# Refining a nanobody against a bacterial DUF3791 domain-containing protein

Our target is a bacterial DUF3791 domain-containing protein: MTAHPILLQKKYARIAALYAEKTGLSLASALKKFYHSNVYKLMSQGISDMHCMSDDYLVEELLSEE

Our starting binder is this nanobody, numbered sequentially: QVQLQESGGGLVQPGGSLRLSCAASGFVGSIKAMYWVRQAPGEGREWVSVIFTRRGSTYYADSVKGRFTIARDNVKNTLYLLMDSLKSDDTAVYYCAARDRPIRGLLDFDHWGQGTQVTVSS

Folding the sequences together gives this model.
């Protein structure tokens, strides 16, 4: 499935915000960790249609990276 | 050094139920998530469900939501898949899988069982 660029950017913002909430990190730190994560890499490259998975699932995968 | 062994597969009628088990042994303390994956005859593998070990959070493929339940017994290190309202297109080999490294894809996991056959037929 090909993601619309604006919708994908909005999804990234939602994931980073959820991650910050669940970890207690500042939004800046959460964004930095997200954009350096395997989850982001897979989403941005379209691997396994990762970008089609729910925000909550993707945040749980991100949390599992430590 | 993680070993996974599935059991509980079998033949059932449409509308029936089954409980699959996956016994995990070896160095299980590093497992971050456990998965069920299925493969129907002549098809690729399909991601079915996941449970995360830290928080116990669960997620499901749309095709099984509301019918399947993933659960884990932390004491026995056993993963379960409770399957209700089975349909013929649920016929597949069901694999247990586990991951202790960062995710590399929805079907690229570190440890796999041998699979257990589920056949739904009238």
């Amino acid at each position: 499935m090909t993601a619309h660029p604006i919708l994908l950017q909005k999804k990234y913002a939602r994931i980073a915000a959820l991650y910050a909430e669940k970890t207690g990190l500042s939004l800046a730190s959460a964004l930095k960790k997200f954009y350096h994560s395997n989850v982001y890499k897979l989403m941005s490259q379209g691997i396994s249609d990762m970008h089609c998975m729910s925000d909550d699932y993707l945040v749980e995968e991100l949390l599992s990276e430590e | 050094q993680v070993q996974l062994q599935e059991s509980g597969g079998g033949l059932v009628q449409p509308g029936g139920s089954l409980r699959l088990s996956c016994a995990a042994s070896g160095f299980v303390g590093s497992i971050k998530a456990m998965y069920w994956v299925r493969q129907a005859p002549g098809e690729g593998r399909e991601w079915v469900s996941v449970i995360f070990t830290r928080r116990g959070s669960t997620y499901y493929a749309d095709s099984v939501k509301g019918r399947f339940t993933i659960a884990r017994d932390n004491v026995k290190n056993t993963l379960y898949l409770l399957m209700d309202s089975l349909k013929s297109d649920d016929t597949a080999v069901y694999y247990c899988a586990a991951r202790d490294r960062p995710i590399r894809g929805l079907l690229d996991f570190d440890h796999w069982g041998q699979g257990t056959q589920v056949t739904v037929s009238s």

Every structure and outcome here is computed rather than measured.

## 1. Tyr59→Phe

We begin in the binder's CDR2, where Tyr59 lies against target Asp56, Tyr57 and Glu60 and hydrogen-bonds to the Asp56 backbone. Phenylalanine removes only its hydroxyl.

The predicted summary for Tyr59→Phe: an improvement, making this mutant the current lead. The hydrogen bond disappears but the packing stays, so the ring is probably what matters.

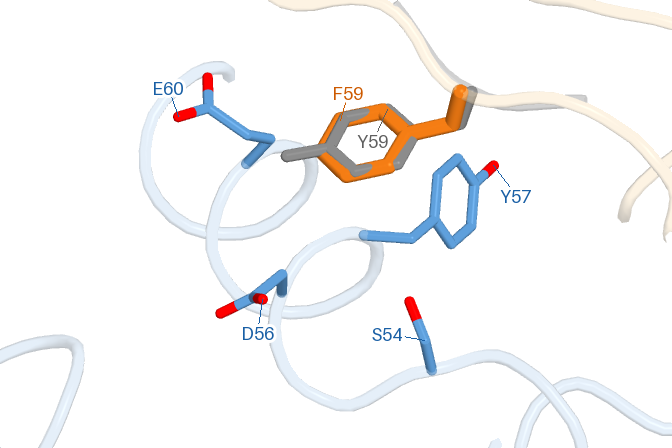
Tyr59→Phe, old side chain gray and new orange, with target Ser54, Asp56, Tyr57 and Glu60 in blue. Only one of the repeated predictions is pictured each time, with dashes for its possible hydrogen bonds; the text follows the consensus of the predictions, so the two can differ.

## 2. Thr53→Ile and Leu107→Phe

Neither Thr53 in CDR2 nor Leu107 in CDR3 touches the target consistently.

The computed binding verdict for this pair: improved, and both substitutions join the current lead. Ile53 still has no stable contact, Phe107 grazes target Ser48, and binder Arg55 gains packing against target Glu60. We cannot tell which substitution deserves the credit.

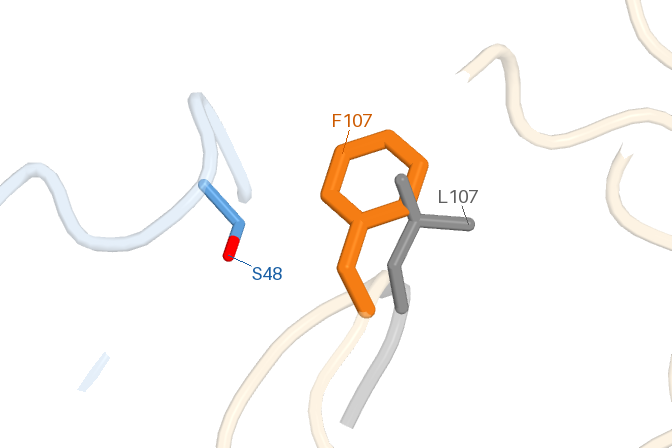
Leu107→Phe, with target Ser48.

## 3. Ile103→Leu

In CDR3, Ile103 nestles against target Leu42, Met50 and Glu61.

With leucine there, the modelled complex seems more loosely bound, so isoleucine stays. Leucine meets the same residues, leaving the loss unexplained by contacts. Perhaps its branching fits less well in this design.

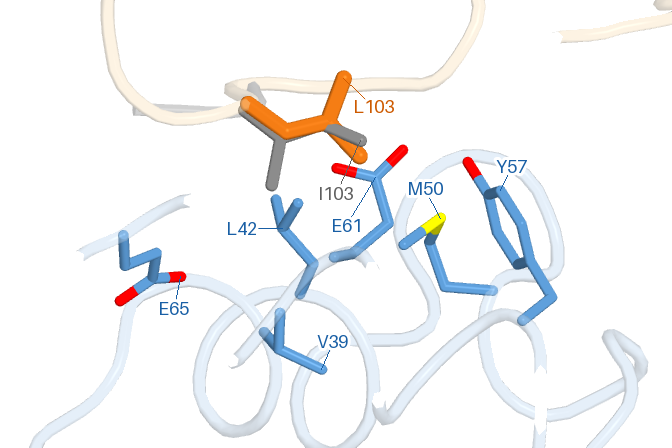
Ile103→Leu, with target residues including Leu42, Met50 and Glu61.

## 4. Phe59→Tyr and Phe107→Leu

Now we restore two starting residues. Binder Phe59 rests on target Asp56, Tyr57 and Glu60, while Phe107 brushes target Ser48.

In summary, the reversal is a predicted setback. Tyr59 packs similarly, though without its earlier hydrogen bond, and Leu107 loses touch. At least one phenylalanine apparently helps, and we keep both.

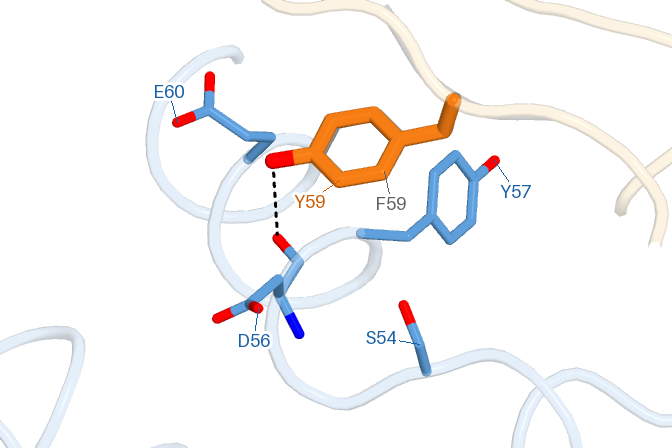
Phe59→Tyr, with target Ser54, Asp56, Tyr57 and Glu60.

## 5. Lys32→Arg and Arg99→Gln

Lys32 in CDR1 just reaches target Ser64. Arg99 in CDR3 hydrogen-bonds to that serine and forms a salt bridge with target Glu61.

The verdict on predicted binding: greatly worsened, and we keep neither. This mutant cannot be placed reliably on the target, so its contacts are unknown. Losing the positive charge opposite Glu61 is a plausible cause.

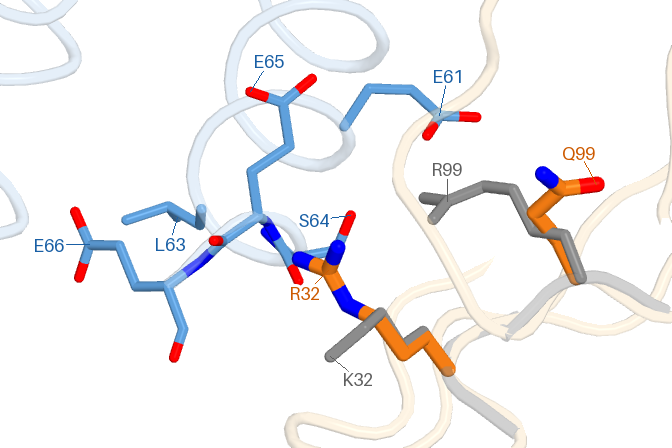
Lys32→Arg and Arg99→Gln, laid onto the earlier design's pose, with target residues including Glu61 and Ser64.

## 6. Ser57→Arg and Ile103→Gln

Ser57 in CDR2 hydrogen-bonds to target Glu60, and binder Ile103 covers target Leu42, Met50 and Glu61.

With both replaced, the predicted complex seems looser, and the current lead stands. Arg57 makes a salt bridge to Glu60 but approaches the target's positive Lys22. Gln103 hydrogen-bonds to Glu61 but leaves Met50, and binder Leu106 loses target Met53 and Tyr57. The polar gains probably cannot repay that lost packing.

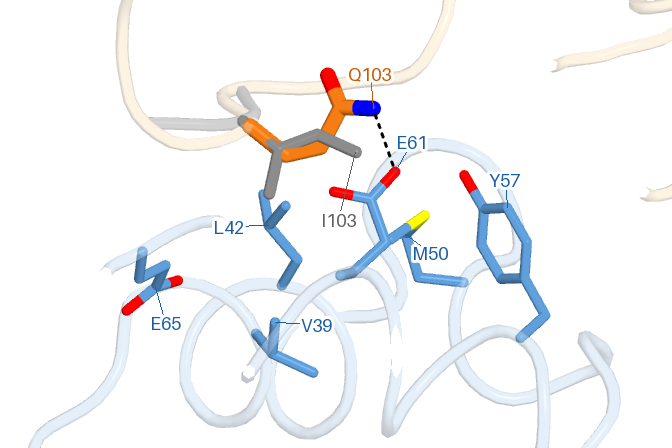
Ile103→Gln, with target residues including Leu42, Met50 and Glu61.

## 7. Lys32→Arg and Arg55→Tyr

Binder Lys32 skims target Ser64. Arg55 in CDR2 sits near target Lys22, leans on target Leu63 and forms a salt bridge with target Glu60.

Our summary for this pair: a large predicted setback, so both are dropped. Arg32 gains a hydrogen bond to the Ser64 backbone, but Tyr55 hardly reaches Glu60. The salt bridge and packing seem to outweigh any repulsion from Lys22.

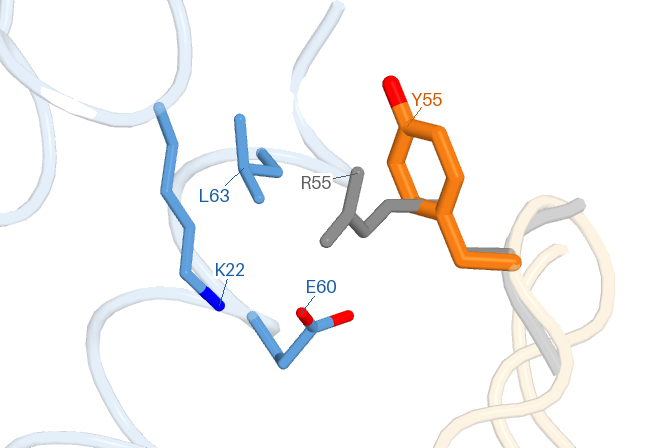
Arg55→Tyr, with target Lys22, Glu60 and Leu63.

## 8. Lys32→Thr

What if we change only binder Lys32, with its glancing contact to target Ser64?

The computed binding verdict: steady, and lysine stays. Threonine settles against Ser64 without evident benefit, suggesting that this contact contributes little.

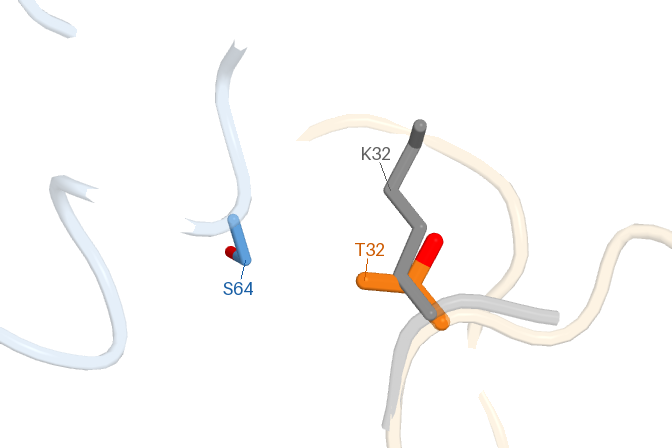
Lys32→Thr, with target Ser64.

## 9. Ile103→Gly and Leu106→Ile

Back in CDR3, Ile103 contacts target Leu42, Met50 and Glu61. Leu106 spans target Ser48, Met50, Met53 and Tyr57, its backbone hydrogen-bonded to Ser48.

With these substitutions, the modelled complex seems less tightly bound, so we discard them. Gly103 makes only faint contacts, and Ile106 retains just the backbone bond. Uncovering this largely hydrophobic patch is the likely cost.

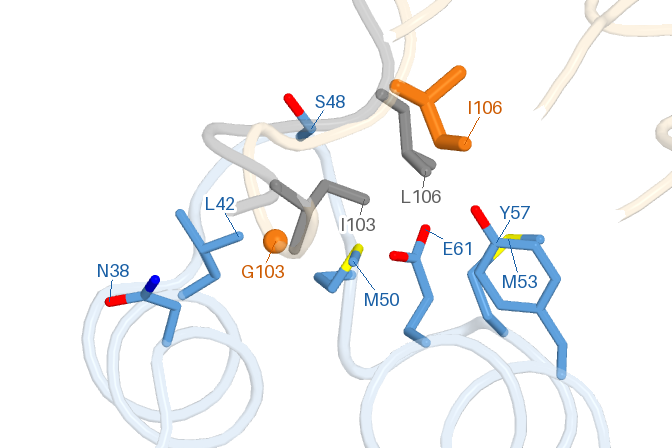
Ile103→Gly and Leu106→Ile, with target residues including Leu42, Met50, Met53 and Tyr57.

## 10. Ile103→Val and Arg104→Lys

Here we shorten binder Ile103, over target Leu42, Met50 and Glu61, and swap its neighbor Arg104, which grazes target Leu42 and Ile47.

The prediction, in summary: a setback, leaving the current lead unchanged. Both positions keep their partners, and binder Pro102 even adds target Glu65, so the contacts offer no clear explanation.

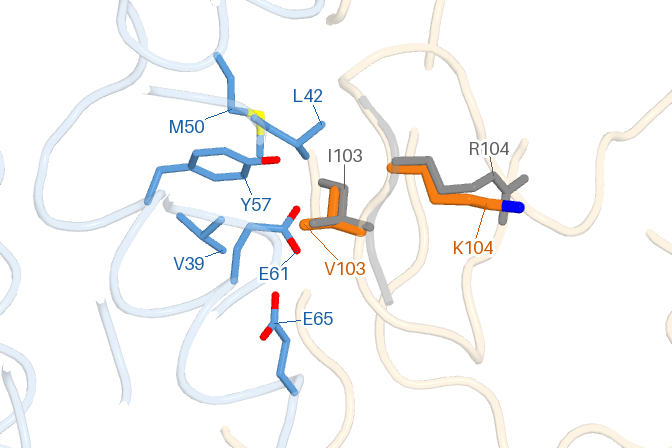
Ile103→Val and Arg104→Lys, with target residues including Leu42, Met50 and Glu61.

## 11. Phe59→His and Gly105→His

Binder Phe59 lies across target Asp56, Tyr57 and Glu60. Gly105 in CDR3 lightly meets target Leu42, Ile47 and Ser48.

The verdict on expected binding: much worse, and neither histidine is kept. His59 loses Glu60, His105 presses against Ile47, and binder Leu106 comes away from target Met53 and Tyr57. Either a more polar ring at 59 or added bulk in CDR3 could be responsible.

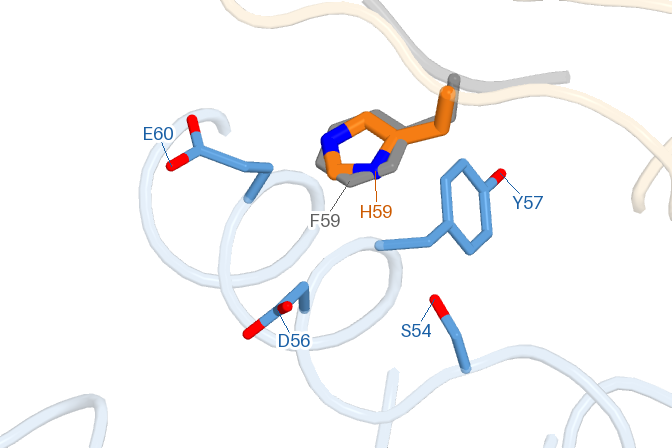
Phe59→His, with target Ser54, Asp56, Tyr57 and Glu60.

## 12. Phe52→His and Ile103→Asn

Phe52 in CDR2 covers Tyr57, Glu60, Glu61 and Ser64 along a target helix. Binder Ile103 shares Glu61 and reaches target Leu42 and Met50.

With this pair, the computed complex seems more loosely held, so we pass over it. His52 hydrogen-bonds to Glu61, and Asn103 to target Asn38, Tyr57 and Glu61. However, packing shrinks, and binder Tyr35 and Arg99 lose hydrogen bonds. Nonpolar coverage again appears more valuable.

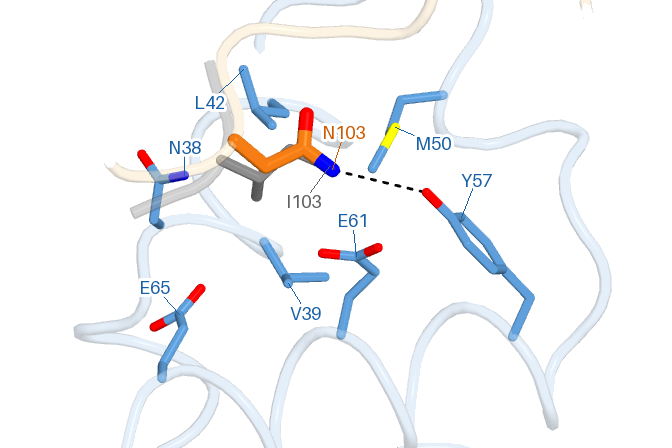
Ile103→Asn, with target residues including Asn38, Leu42, Tyr57 and Glu61.

## 13. Ala33→Ser and Tyr35→Gly

In CDR1, Ala33 has no lasting target contact, while Tyr35 hydrogen-bonds to target Glu61.

The predicted summary here: an improvement, and both enter the current lead. Neither new residue holds the target, and binder Trp47 and Pro102 lose packing against target Tyr57 and Asn38, respectively. The contacts do not explain this gain.

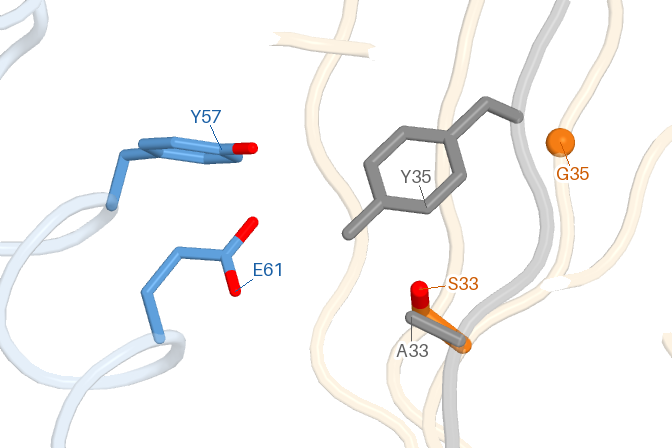
Tyr35→Gly and Ala33→Ser, with target Tyr57 and Glu61.

## 14. Arg54→Val

Arg54 in CDR2 brushes target Leu63 and Glu66.

With valine, the modelled complex seems about as tightly bound, and we retain arginine. Val54 has no persistent contact, so those light touches were probably dispensable.

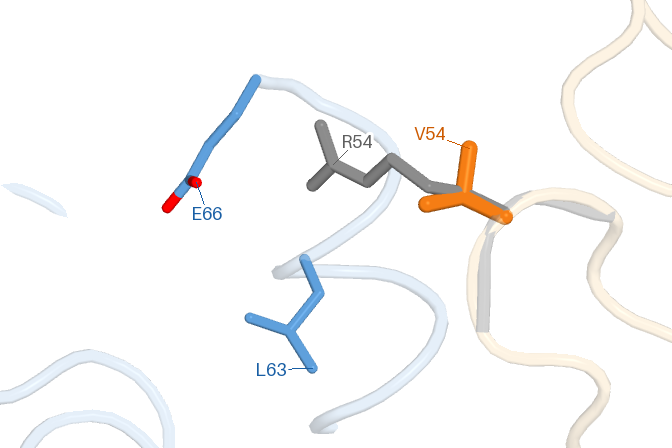
Arg54→Val, with target Leu63 and Glu66.

## 15. Phe52→Val

Binder Phe52 now rests against target Tyr57, Glu60 and Glu61.

The predicted binding verdict for valine: far worse, so phenylalanine stays. Val52 reaches only Glu60, and binder Arg99 loses its hydrogen bond to target Ser64. Hydrophobicity alone seems insufficient without the broad ring.

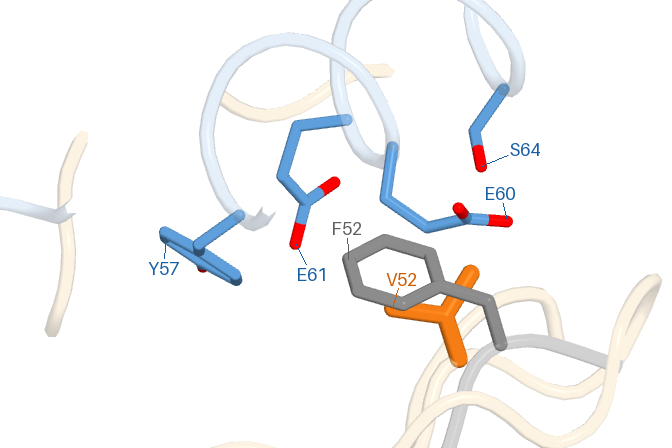
Phe52→Val, with target Tyr57, Glu60, Glu61 and Ser64.

## 16. Arg99→Thr and Ile103→Val

Binder Arg99 engages target Glu61 and Ser64, while Ile103 sits on target Leu42, Met50 and Glu61.

Summing up this mutant: a large computed setback, which we leave behind. Thr99 disengages. Val103 gains a backbone hydrogen bond to target Asn38 but loses Leu42 and Met50, and binder Leu106 loses its bond to target Ser48. The missing salt bridge is again a suspect, though never tested alone.

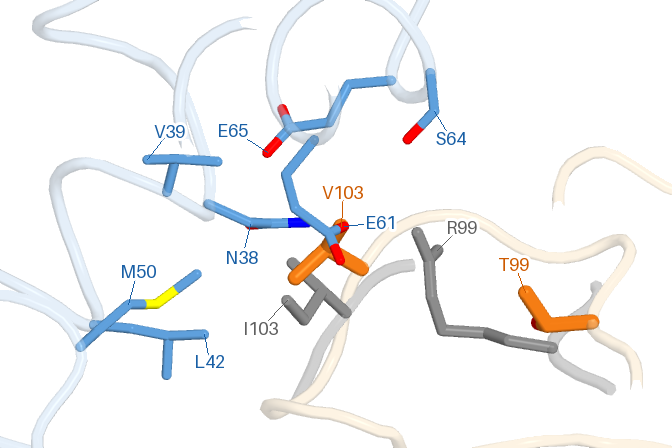
Ile103→Val and Arg99→Thr, with target residues including Leu42, Met50, Glu61 and Ser64.

## 17. Ile103→Leu and Gly105→Ser

We revisit binder Ile103, against target Leu42, Met50 and Glu61, together with Gly105, which skims target Leu42, Ile47 and Ser48.

With both changed, the predicted complex seems about equally tight, and the current lead remains. Those contacts persist, and the Leu103 backbone hydrogen-bonds to target Asn38. Binder Lys32 and Arg54 gain polar contacts with target Ser64 and Glu66, respectively. Either serine or the altered CDR1 might offset leucine's earlier cost.

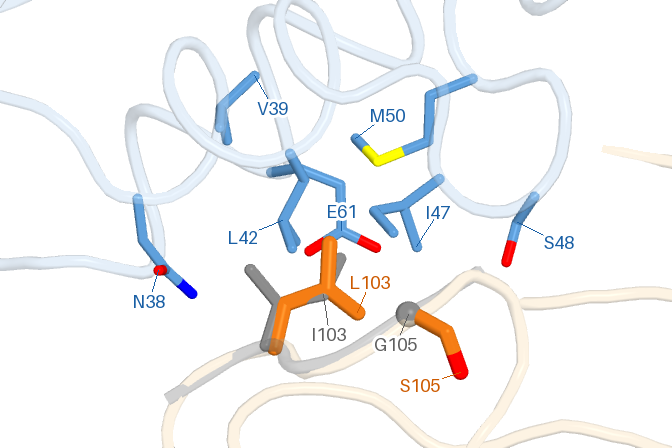
Ile103→Leu and Gly105→Ser, with target residues including Asn38, Leu42, Ile47 and Met50.

## 18. Ile103→His

Now histidine alone replaces binder Ile103 amid target Leu42, Met50 and Glu61.

The modelled binding verdict: sharply worsened, so we keep isoleucine. Histidine preserves those contacts and adds a hydrogen bond to Glu61, so lost partners cannot explain it. Burying a polar ring beside leucine and methionine may be costly.

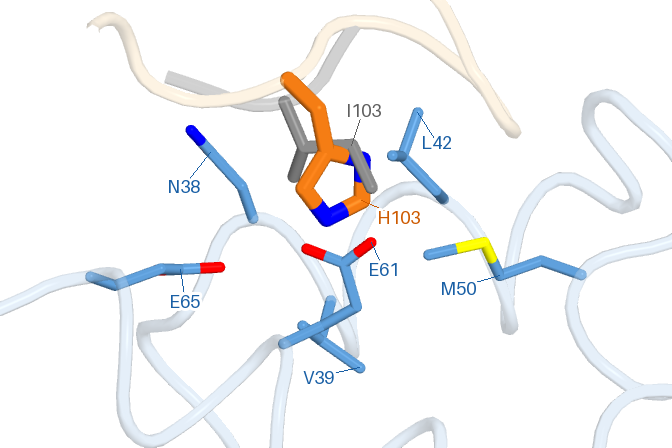
Ile103→His, with target residues including Leu42, Met50 and Glu61.

## What this target wants

Our best design carries Ala33→Ser, Tyr35→Gly, Thr53→Ile, Tyr59→Phe and Leu107→Phe. It has a confidently modelled interface and is predicted to bind far better than the start.

Here is its sequence: QVQLQESGGGLVQPGGSLRLSCAASGFVGSIKSMGWVRQAPGEGREWVSVIFIRRGSTFYADSVKGRFTIARDNVKNTLYLLMDSLKSDDTAVYYCAARDRPIRGLFDFDHWGQGTQVTVSS

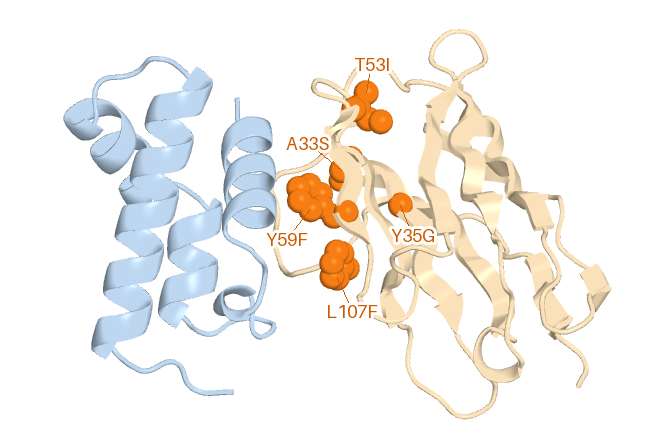
The final complex, target pale blue and binder pale orange, with side chains that differ from the start as orange spheres.

The predictions favor broad nonpolar rings at binder positions 52 and 59, against the target helix bearing Tyr57. They favor Ile103 over target Leu42 and Met50, and Leu106 over target Met50, Met53 and Tyr57. Binder Phe107 and framework Trp47 add packing around Met53.

Around that core, they favor Arg55 and Arg99 paired with target Glu60 and Glu61, respectively, with binder Ser57 also bonding to Glu60. These three, like Leu106, were only changed alongside other residues. Binder positions 32 and 54 appear more forgiving, and Ser33 with Gly35 is favored as a pair.

What the predictions discourage is removing those salt bridges, shrinking the hydrophobic core, or making it polar in exchange for extra hydrogen bonds.